The target was the BON domain-containing protein of the Pseudomonas syringae group.

Target sequence: MGLDNLLVIRSKVDIQDIKRLIEEALARSSELDPTRIRICADGDQVKLEGTVHRWRERKAVEHIAWAVPGVKHVENHLLIT

Starting antibody Fv, with each chain numbered sequentially: VH: QVQLVQSGGGVVQPGRSLKLSCLASGYSIEDYHMNWVKQRPGRGLEWIGRIKKGSGKTHYNQDFKDRFTISRDKSKNTLYLQMNSLRPEDTAVYYCARLVLNRLSDWGQGTLVTVSS VL: DIQMTQSPSTLSASVGDRVTITCKASENINQFLSWYQQKPGKAPKLLIYGANSLQTGVPSRFSGSGSGTDFTLTISSLQPDDFATYYCGQDSSTSGTFGQGTKVEVK

Backbone model:
Amino acid sequence: MGLDNLLVIRSKVDIQDIKRLIEEALARSSELDPTRIRICADGDQVKLEGTVHRWRERKAVEHIAWAVPGVKHVENHLLIT
Amino acid sequence: QVQLVQSGGGVVQPGRSLKLSCLASGYSIEDYHMNWVKQRPGRGLEWIGRIKKGSGKTHYNQDFKDRFTISRDKSKNTLYLQMNSLRPEDTAVYYCARLVLNRLSDWGQGTLVTVSS
Amino acid sequence: DIQMTQSPSTLSASVGDRVTITCKASENINQFLSWYQQKPGKAPKLLIYGANSLQTGVPSRFSGSGSGTDFTLTISSLQPDDFATYYCGQDSSTSGTFGQGTKVEVK
């Protein structure tokens, strides 16, 4: 298990924390009702999937994701319906 | 640290009213959609309705819309279910639950309501 | 109104069995489906959300799959603690729906 395994273990804990932190921030937001948003985290990379109703909401979700410590990249795949 | 503690159940006669309470701790009641769920003895879960975060607008399963009312009180951090014109088929355990995003992650312990003569 | 149909209604199984429960939504709900476990006298407990995401503290023998209208909950090796009733559910900002439940009981 060398150093690479330690990094993998830390990454998995960080993924759990990053996804959870983003979800908690979305849930607490007074501006959003994100019942159709999915967060996928892969290491320090985040993918946002699902739908929102307005462009402003799409940007707000992305901003929340970027604000979480440890996030290095955000792919925004949210569709506006 | 999130906890939902329910009260207000009991035995009541048909035609009477009852108000159930659900005390939230660990968060402000306005910050999440809050739900009521019915479960008759030996039966499945049935969604009654929800009060939305922020606005406080309510939405109901049509089966309950005319007799049941959901409300909340920010100062007491408490969710309520007002049940009017109770019938024997309203005999059930009633749960409150907090919606986090798109799932009911936190549940109260349930309150038994028995409607009988 | 979205309807959720579970199958089977009742399932007899032994410890160690692989258990599979299905849930069908009446319309496309993408991946926004949850699974709940309920034991007699207890409140439901969230197991899985977003079709395949495990809730904190839930054993890894539980898994979920599917999207659109067809979803599956799998218990890879049934344990004594897993005899319970399982519900699928979906929630939007304005409504919620549960499946009718699947009781997993001792064979």

All structures and outcomes were computed rather than measured, with effects on binding inferred from models of the complex and the assessment of their interfaces.

## Design 1: light position 49

The light mutation Y49W was predicted to impair binding severely and was discarded. In the starting design, this framework tyrosine lay against Glu23 of the target helix and formed a hydrogen bond with it. With tryptophan, the model could not place the antibody reliably. The larger ring, which lacks the hydroxyl, may have been a poor fit beside the helix.

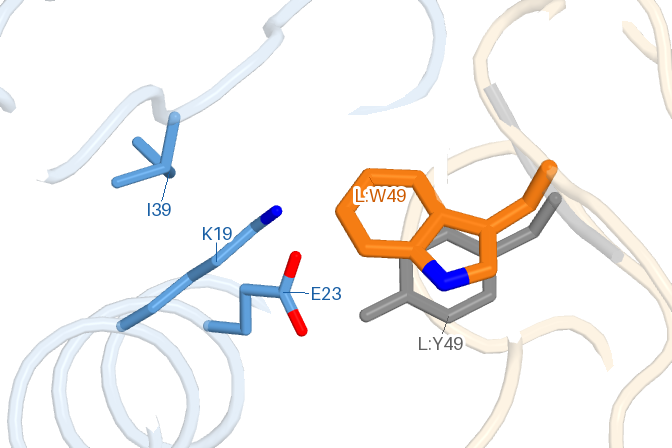
Light Y49W is shown with target Lys19, Glu23 and Ile39, with the old side chain in gray, the new one in orange and target residues in blue. Only one of the repeated predictions is pictured each time, with dashes for its possible hydrogen bonds; the text counts only contacts that most of the models share.

## Design 2: heavy positions 54 and 103

With heavy G54H and R103K, the modelled interface improved, making this the best design so far. Gly54 in CDR-H2 had made no consistent contact, whereas histidine formed a hydrogen bond to the backbone of target Arg28 and rested against Ser30. Lys103 in CDR-H3 preserved the arginine's salt bridge to target Glu23. Elsewhere, heavy Tyr32 gained contact with target Arg28, and light Tyr49 with Lys19. The histidine's reach to the end of the helix offered a plausible explanation, although neither mutation was tested alone.

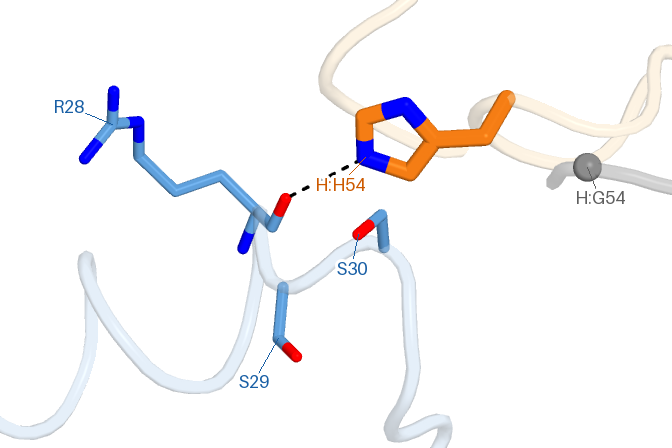
Heavy G54H is shown with target Arg28, Ser29 and Ser30.

## Design 3: light position 30

Light N30D raised computed binding and was carried forward. The asparagine in CDR-L1 had no lasting contact with the target, but aspartate, similar in size and negatively charged, formed a salt bridge with Arg36 in the target loop. Light Gln90 and Asp91 lost their hydrogen bonds to that arginine, so the charge pair was apparently worth more than the bonds it displaced.

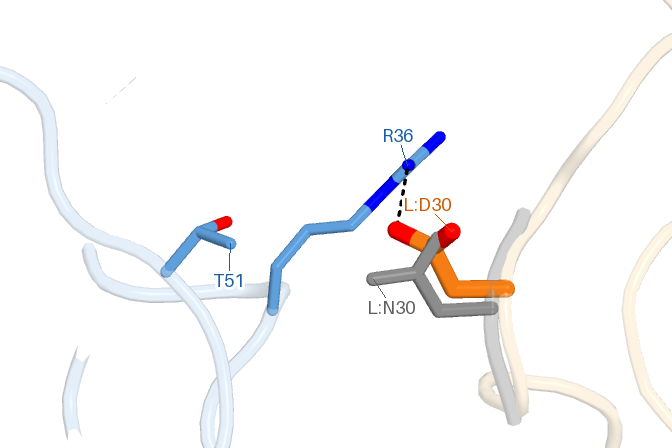
Light N30D is shown with target Arg36 and Thr51.

## Design 4: light positions 50 and 53

Combining light G50K and S53N made the antibody much less likely to bind, by the model, and neither was kept. In CDR-L2, Gly50 had only grazed target Arg38, and Ser53 had only grazed Lys19. The variant had no dependable docked structure. A lysine near these positive residues could have been repelled, but its effect could not be separated from that of the asparagine.

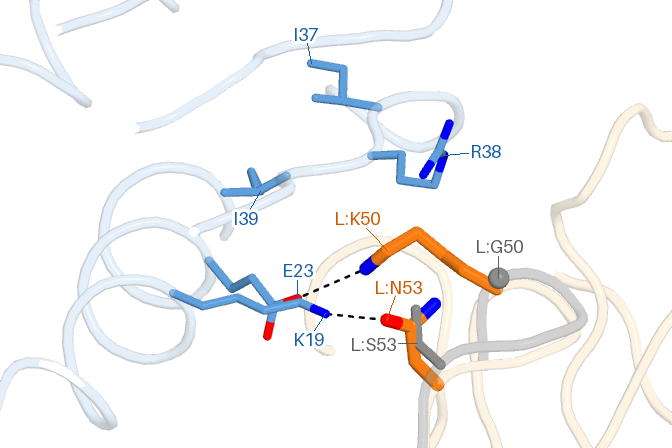
Light G50K and S53N are shown with target Lys19, Glu23, Ile37, Arg38 and Ile39.

## Design 5: heavy position 31 and light position 50

A design carrying heavy D31W and light G50P was predicted to bind better and became the best design so far. Asp31 in CDR-H1 had been in marginal contact with target Ala27 and Arg28, while tryptophan lay against Arg28. Proline similarly turned a glancing contact with target Arg38 into close packing. Arginine offers a flat charged group and an aliphatic stem, so either ring may have helped by covering it. The gain came even though light Tyr49 lost its contacts with target Lys19 and Glu23.

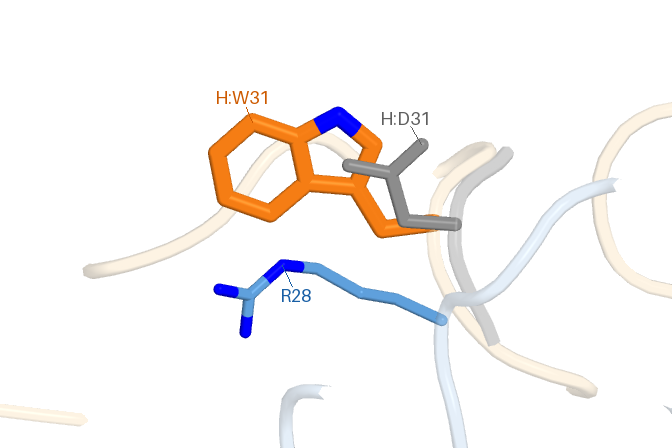
Heavy D31W is shown with target Arg28.

## Design 6: light position 32

Computed binding fell sharply with light F32L, which was rejected. The CDR-L1 phenylalanine had rested on target Arg36 and Ile37, where the loop enters a strand, but leucine only brushed Thr35 and Arg36. Heavy His33 and Lys52 also lost their bonds to target Asp33, and heavy Lys53 its bond to the Leu32 backbone. The flat ring therefore seemed to steady the whole loop against the antibody.

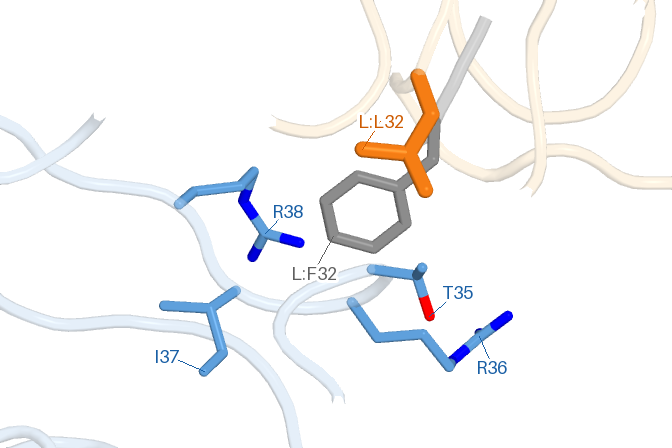
Light F32L is shown with target Thr35, Arg36, Ile37 and Arg38.

## Design 7: light position 29

Light I29V left predicted binding essentially unchanged and was not adopted. Both isoleucine and valine made only faint contact with target Arg36. Removing one carbon from a side chain so peripheral to the interface presumably mattered little.

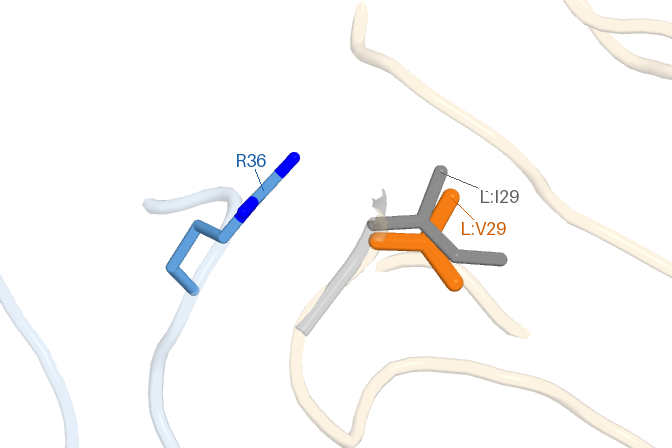
Light I29V is shown with target Arg36.

## Design 8: heavy position 102

Heavy N102T was predicted to improve binding and joined the best design so far. The CDR-H3 asparagine had both touched target Thr35 and formed a hydrogen bond to its backbone. Threonine kept the packing without the bond, and light Asp30 settled more closely against target Arg36. The compact, branched side chain may have fitted the loop better, although the contacts did not fully explain the gain.

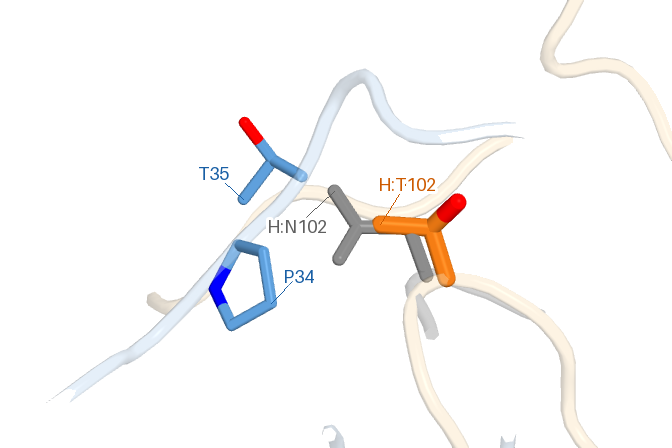
Heavy N102T is shown with target Pro34 and Thr35.

## Design 9: heavy position 101 and light position 50

When heavy L101Y was paired with light P50G, the modelled interface deteriorated, and both were dropped. Leu101 in CDR-H3 had sat against Glu23, Leu26 and Ala27 of the target helix. Tyrosine kept Glu23 but reached toward Pro34 and Ile37, bonding to the Ile37 backbone, while glycine gave up the proline's contact with Arg38. Light Asp30 and Gln31 engaged Arg38 instead, but heavy Tyr32 lost contacts with target Glu24 and Arg28. Either a weaker hold on the helix or the missing proline could have been responsible.

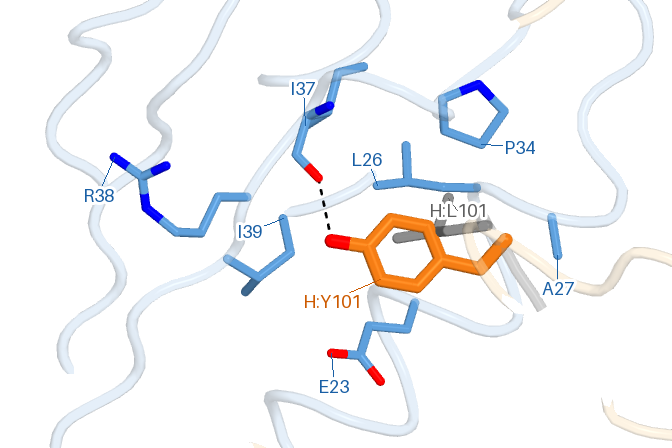
Heavy L101Y is shown with target Glu23, Leu26, Ala27, Pro34, Ile37, Arg38 and Ile39.

## Design 10: heavy position 101

On its own, heavy L101F was predicted to bind far worse, so leucine stayed. Phenylalanine still touched target Glu23 and Leu26, but exchanged Ala27 for Pro34 and Ile39. Light Ser93 gained a hydrogen bond to target Asp33, yet heavy Tyr32 lost its bond to Arg28, heavy Lys53 its salt bridge to Asp33, and heavy Val100 its contact with Ala27. As with tyrosine, the aromatic ring appeared to reach farther at the expense of the surrounding fit.

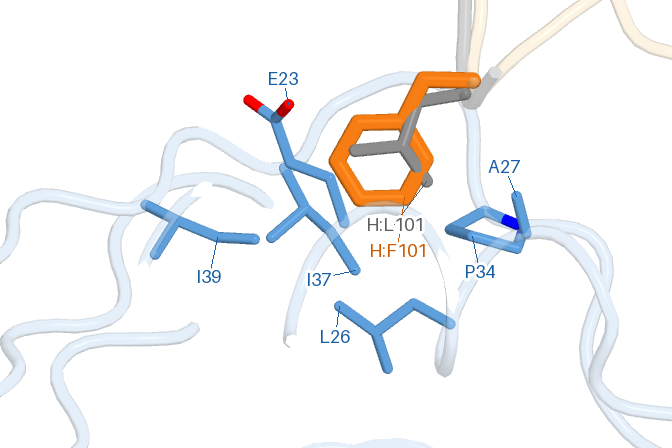
Heavy L101F is shown with target Glu23, Leu26, Ala27, Pro34, Ile37 and Ile39.

## Design 11: light positions 53 and 93

Light S53E and S93F together lowered computed binding and were not retained. Both serines had been at the fringe of the interface. Glutamate formed salt bridges with target Lys19 and Arg38, and the phenylalanine in CDR-L3 lay against target Asp33 and Thr35. These added contacts did not account for the decline. One possibility was that covering the charged Asp33 with a nonpolar ring carried a cost.

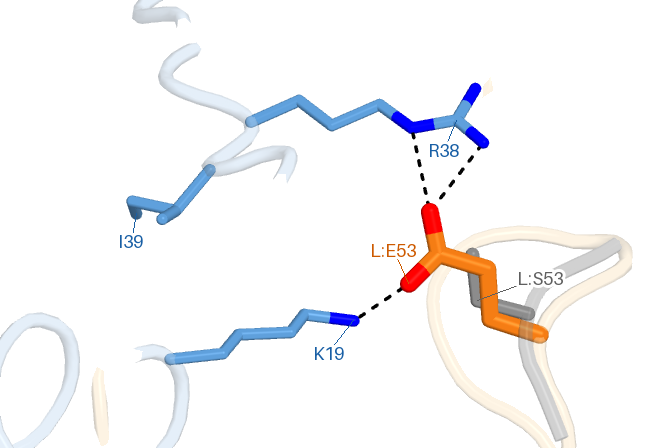
Light S53E is shown with target Lys19, Arg38 and Ile39.

## Design 12: heavy positions 52 and 54

With heavy K52A and H54G, the antibody was less likely to bind, by the model, and the best design so far stood. Alanine lost the lysine's salt bridge to target Asp33, and glycine lost the histidine's contacts with Arg28 and Ser30. Heavy His33 also released Asp33, and heavy Lys53 drew away from target Ala27 and Arg28. Although heavy Leu101 gained contact with target Pro34, CDR-H2 had lost much of its hold, probably explaining the joint result.

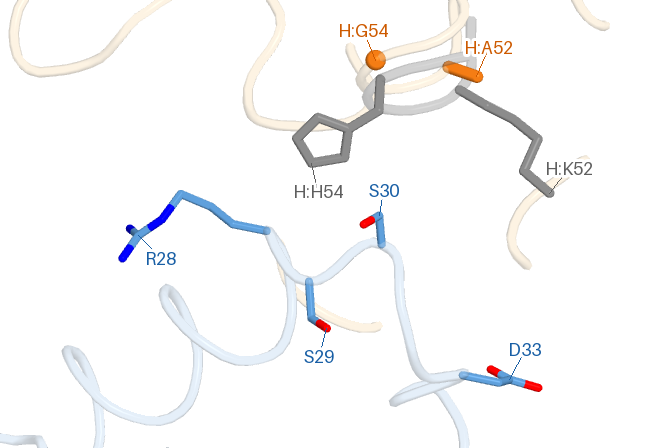
Heavy K52A and H54G are shown with target Arg28, Ser29, Ser30 and Asp33.

## Design 13: heavy position 32 and light position 56

Heavy Y32H with light T56D was predicted to impair binding greatly, and the pair was set aside. The CDR-H1 tyrosine had covered target Glu24, Ala27 and Arg28 and formed a hydrogen bond with Arg28, whereas Thr56 in CDR-L2 had no regular contact. No reliable complex emerged for the variant. Shortening the tyrosine seemed the likelier cause, though the aspartate could not be excluded.

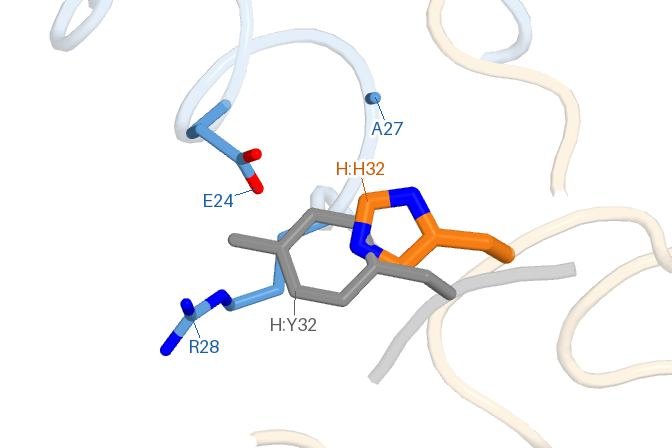
Heavy Y32H is shown with target Glu24, Ala27 and Arg28.

## Design 14: light positions 32 and 50

After light F32W and P50E were introduced, the modelled interface deteriorated markedly, and neither was carried forward. Tryptophan covered target Arg36, Ile37 and Arg38, as phenylalanine had. Glutamate kept the proline's contact with Arg38 and added salt bridges to it and Lys19, but also came close to the like-charged target Glu23. Light Tyr49 regained its contacts with the helix, while heavy Lys53 lost its salt bridge to target Asp33 and light Asp30 its packing against Arg36. Charge repulsion or the bulkier ring may have outweighed the gains.

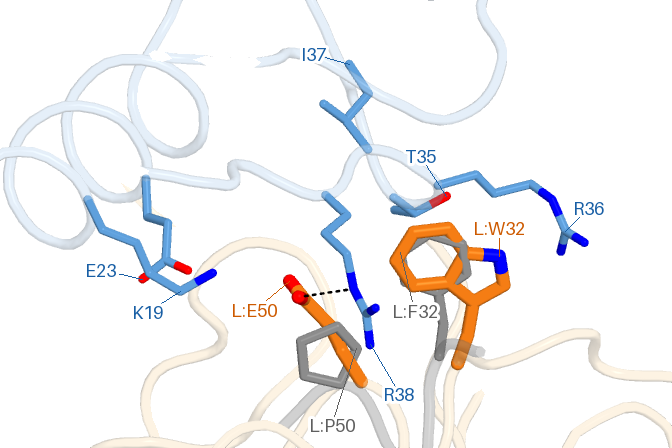
Light F32W and P50E are shown with target Lys19, Glu23, Thr35, Arg36, Ile37 and Arg38.

## Design 15: heavy position 32 and light position 50

Heavy Y32H, this time with light P50K, brought computed binding down steeply, and both were rejected. The mutations replaced the tyrosine spanning the target helix and the proline lying against target Arg38, and the model found no convincing arrangement. Each new residue had appeared in an earlier design with the same result, so either could have been the cause.

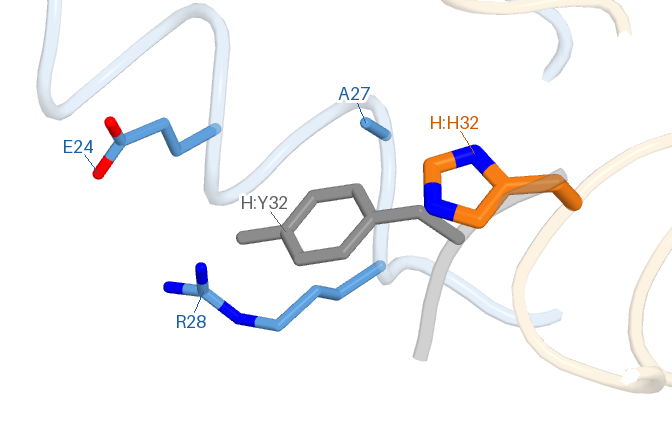
Heavy Y32H is shown with target Glu24, Ala27 and Arg28.

## Design 16: heavy position 32 and light position 30

The combination of heavy Y32D and light D30V was predicted to bind much worse and was discarded. The docking was too uncertain for new contacts to be read. Aspartate would have replaced the broad ring on the helix with a short negative side chain near target Glu24, and valine could not have kept the salt bridge to target Arg36. Both changes plausibly contributed.

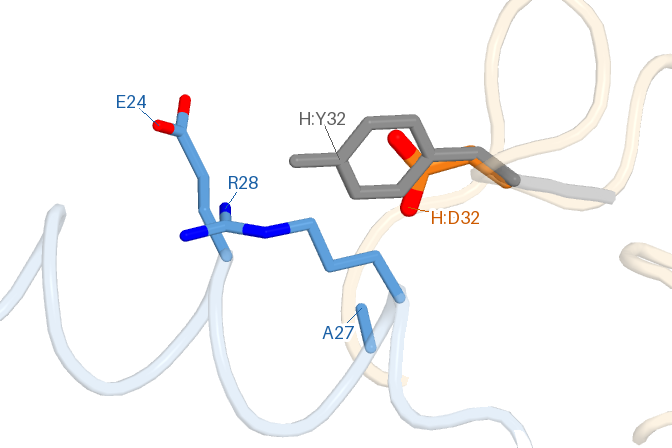
Heavy Y32D, superimposed on the earlier design's pose, is shown with target Glu24, Ala27 and Arg28.

## Design 17: heavy positions 98 and 101

Heavy R98K and L101Y yielded a design far less likely to bind, by the model, and were not kept. Arg98 in CDR-H3 had formed a salt bridge with target Glu24, which the shorter lysine scarcely reached. Tyr101 again left target Ala27 for the loop and bonded to the Ile37 backbone. Heavy Tyr32 exchanged packing against Glu24 for a hydrogen bond and lost its bond to target Arg28. The pattern resembled the earlier aromatic substitutions at position 101, perhaps compounded by the lost salt bridge.

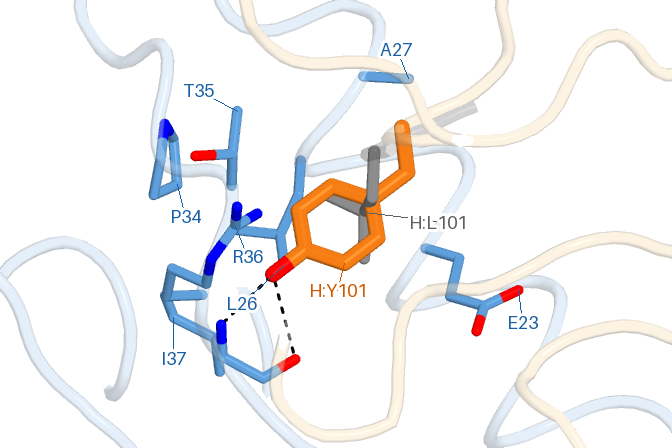
Heavy L101Y is shown with target Glu23, Leu26, Ala27, Pro34, Thr35, Arg36 and Ile37.

## Design 18: heavy position 52 and light position 49

With heavy K52Y and light Y49K, computed binding dropped heavily, leaving the best design so far in place. Lys52 had paired with target Asp33, while Tyr49 by then only skimmed target Lys19, Glu23 and Ile37. The variant could not be docked with confidence. Removing the charge partner of Asp33 and placing a lysine near Lys19 were both possible causes.

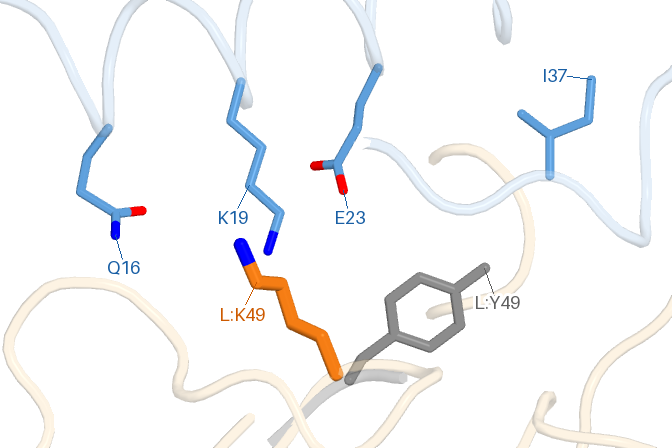
Light Y49K, superimposed on the earlier design's pose, is shown with target Gln16, Lys19, Glu23 and Ile37.

## The final design and the preferences of the target

The best design overall was design 8, which carried heavy D31W, G54H, N102T and R103K with light N30D and G50P. It was predicted to bind far better than the starting antibody, and its interface was modelled with confidence.

Final sequence: VH: QVQLVQSGGGVVQPGRSLKLSCLASGYSIEWYHMNWVKQRPGRGLEWIGRIKKHSGKTHYNQDFKDRFTISRDKSKNTLYLQMNSLRPEDTAVYYCARLVLTKLSDWGQGTLVTVSS VL: DIQMTQSPSTLSASVGDRVTITCKASENIDQFLSWYQQKPGKAPKLLIYPANSLQTGVPSRFSGSGSGTDFTLTISSLQPDDFATYYCGQDSSTSGTFGQGTKVEVK

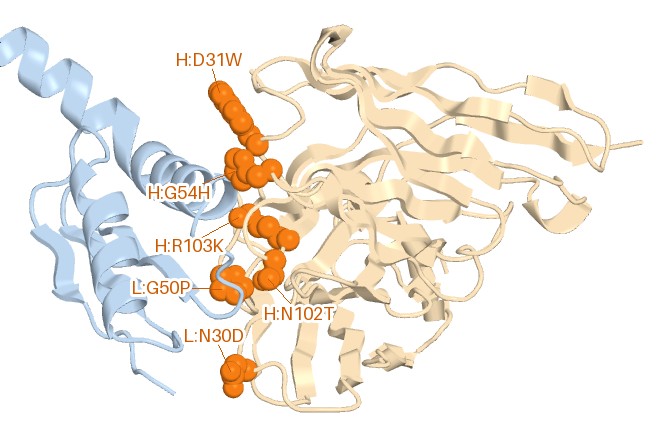
The whole final complex is shown with the target in pale blue, the binder in pale orange and the side chains that differ from the start as orange spheres.

Along the target helix, the predictions favored close packing flanked by complementary charges. Leucine at heavy 101 fitted against Leu26 and Ala27, tyrosine at heavy 32 spanned Glu24 to Arg28, and tryptophan at heavy 31 covered Arg28. Heavy Arg98 and Lys103 supplied positive partners for Glu24 and Glu23, respectively.

Along the target loop and strand, the favored designs surrounded Asp33 with heavy His33, Lys52 and Lys53, and offered heavy His54 to the Arg28 backbone and Ser30. They placed a compact threonine at heavy 102 against Thr35, an aspartate at light 30 opposite Arg36, a phenylalanine at light 32 over Arg36 to Arg38, and a proline at light 50 against Arg38. Of the retained mutations, only light N30D and heavy N102T showed their benefit in isolation.

Single mutations argued against phenylalanine at heavy 101, leucine at light 32 and tryptophan at light 49. Paired mutations argued, less directly, against tyrosine at heavy 101, replacing heavy Tyr32, Lys52 or Arg98, and putting either charge at light 50. Added salt bridges did not guarantee a gain, and the predictions favored new contacts that left the hold on the helix and on Asp33 intact.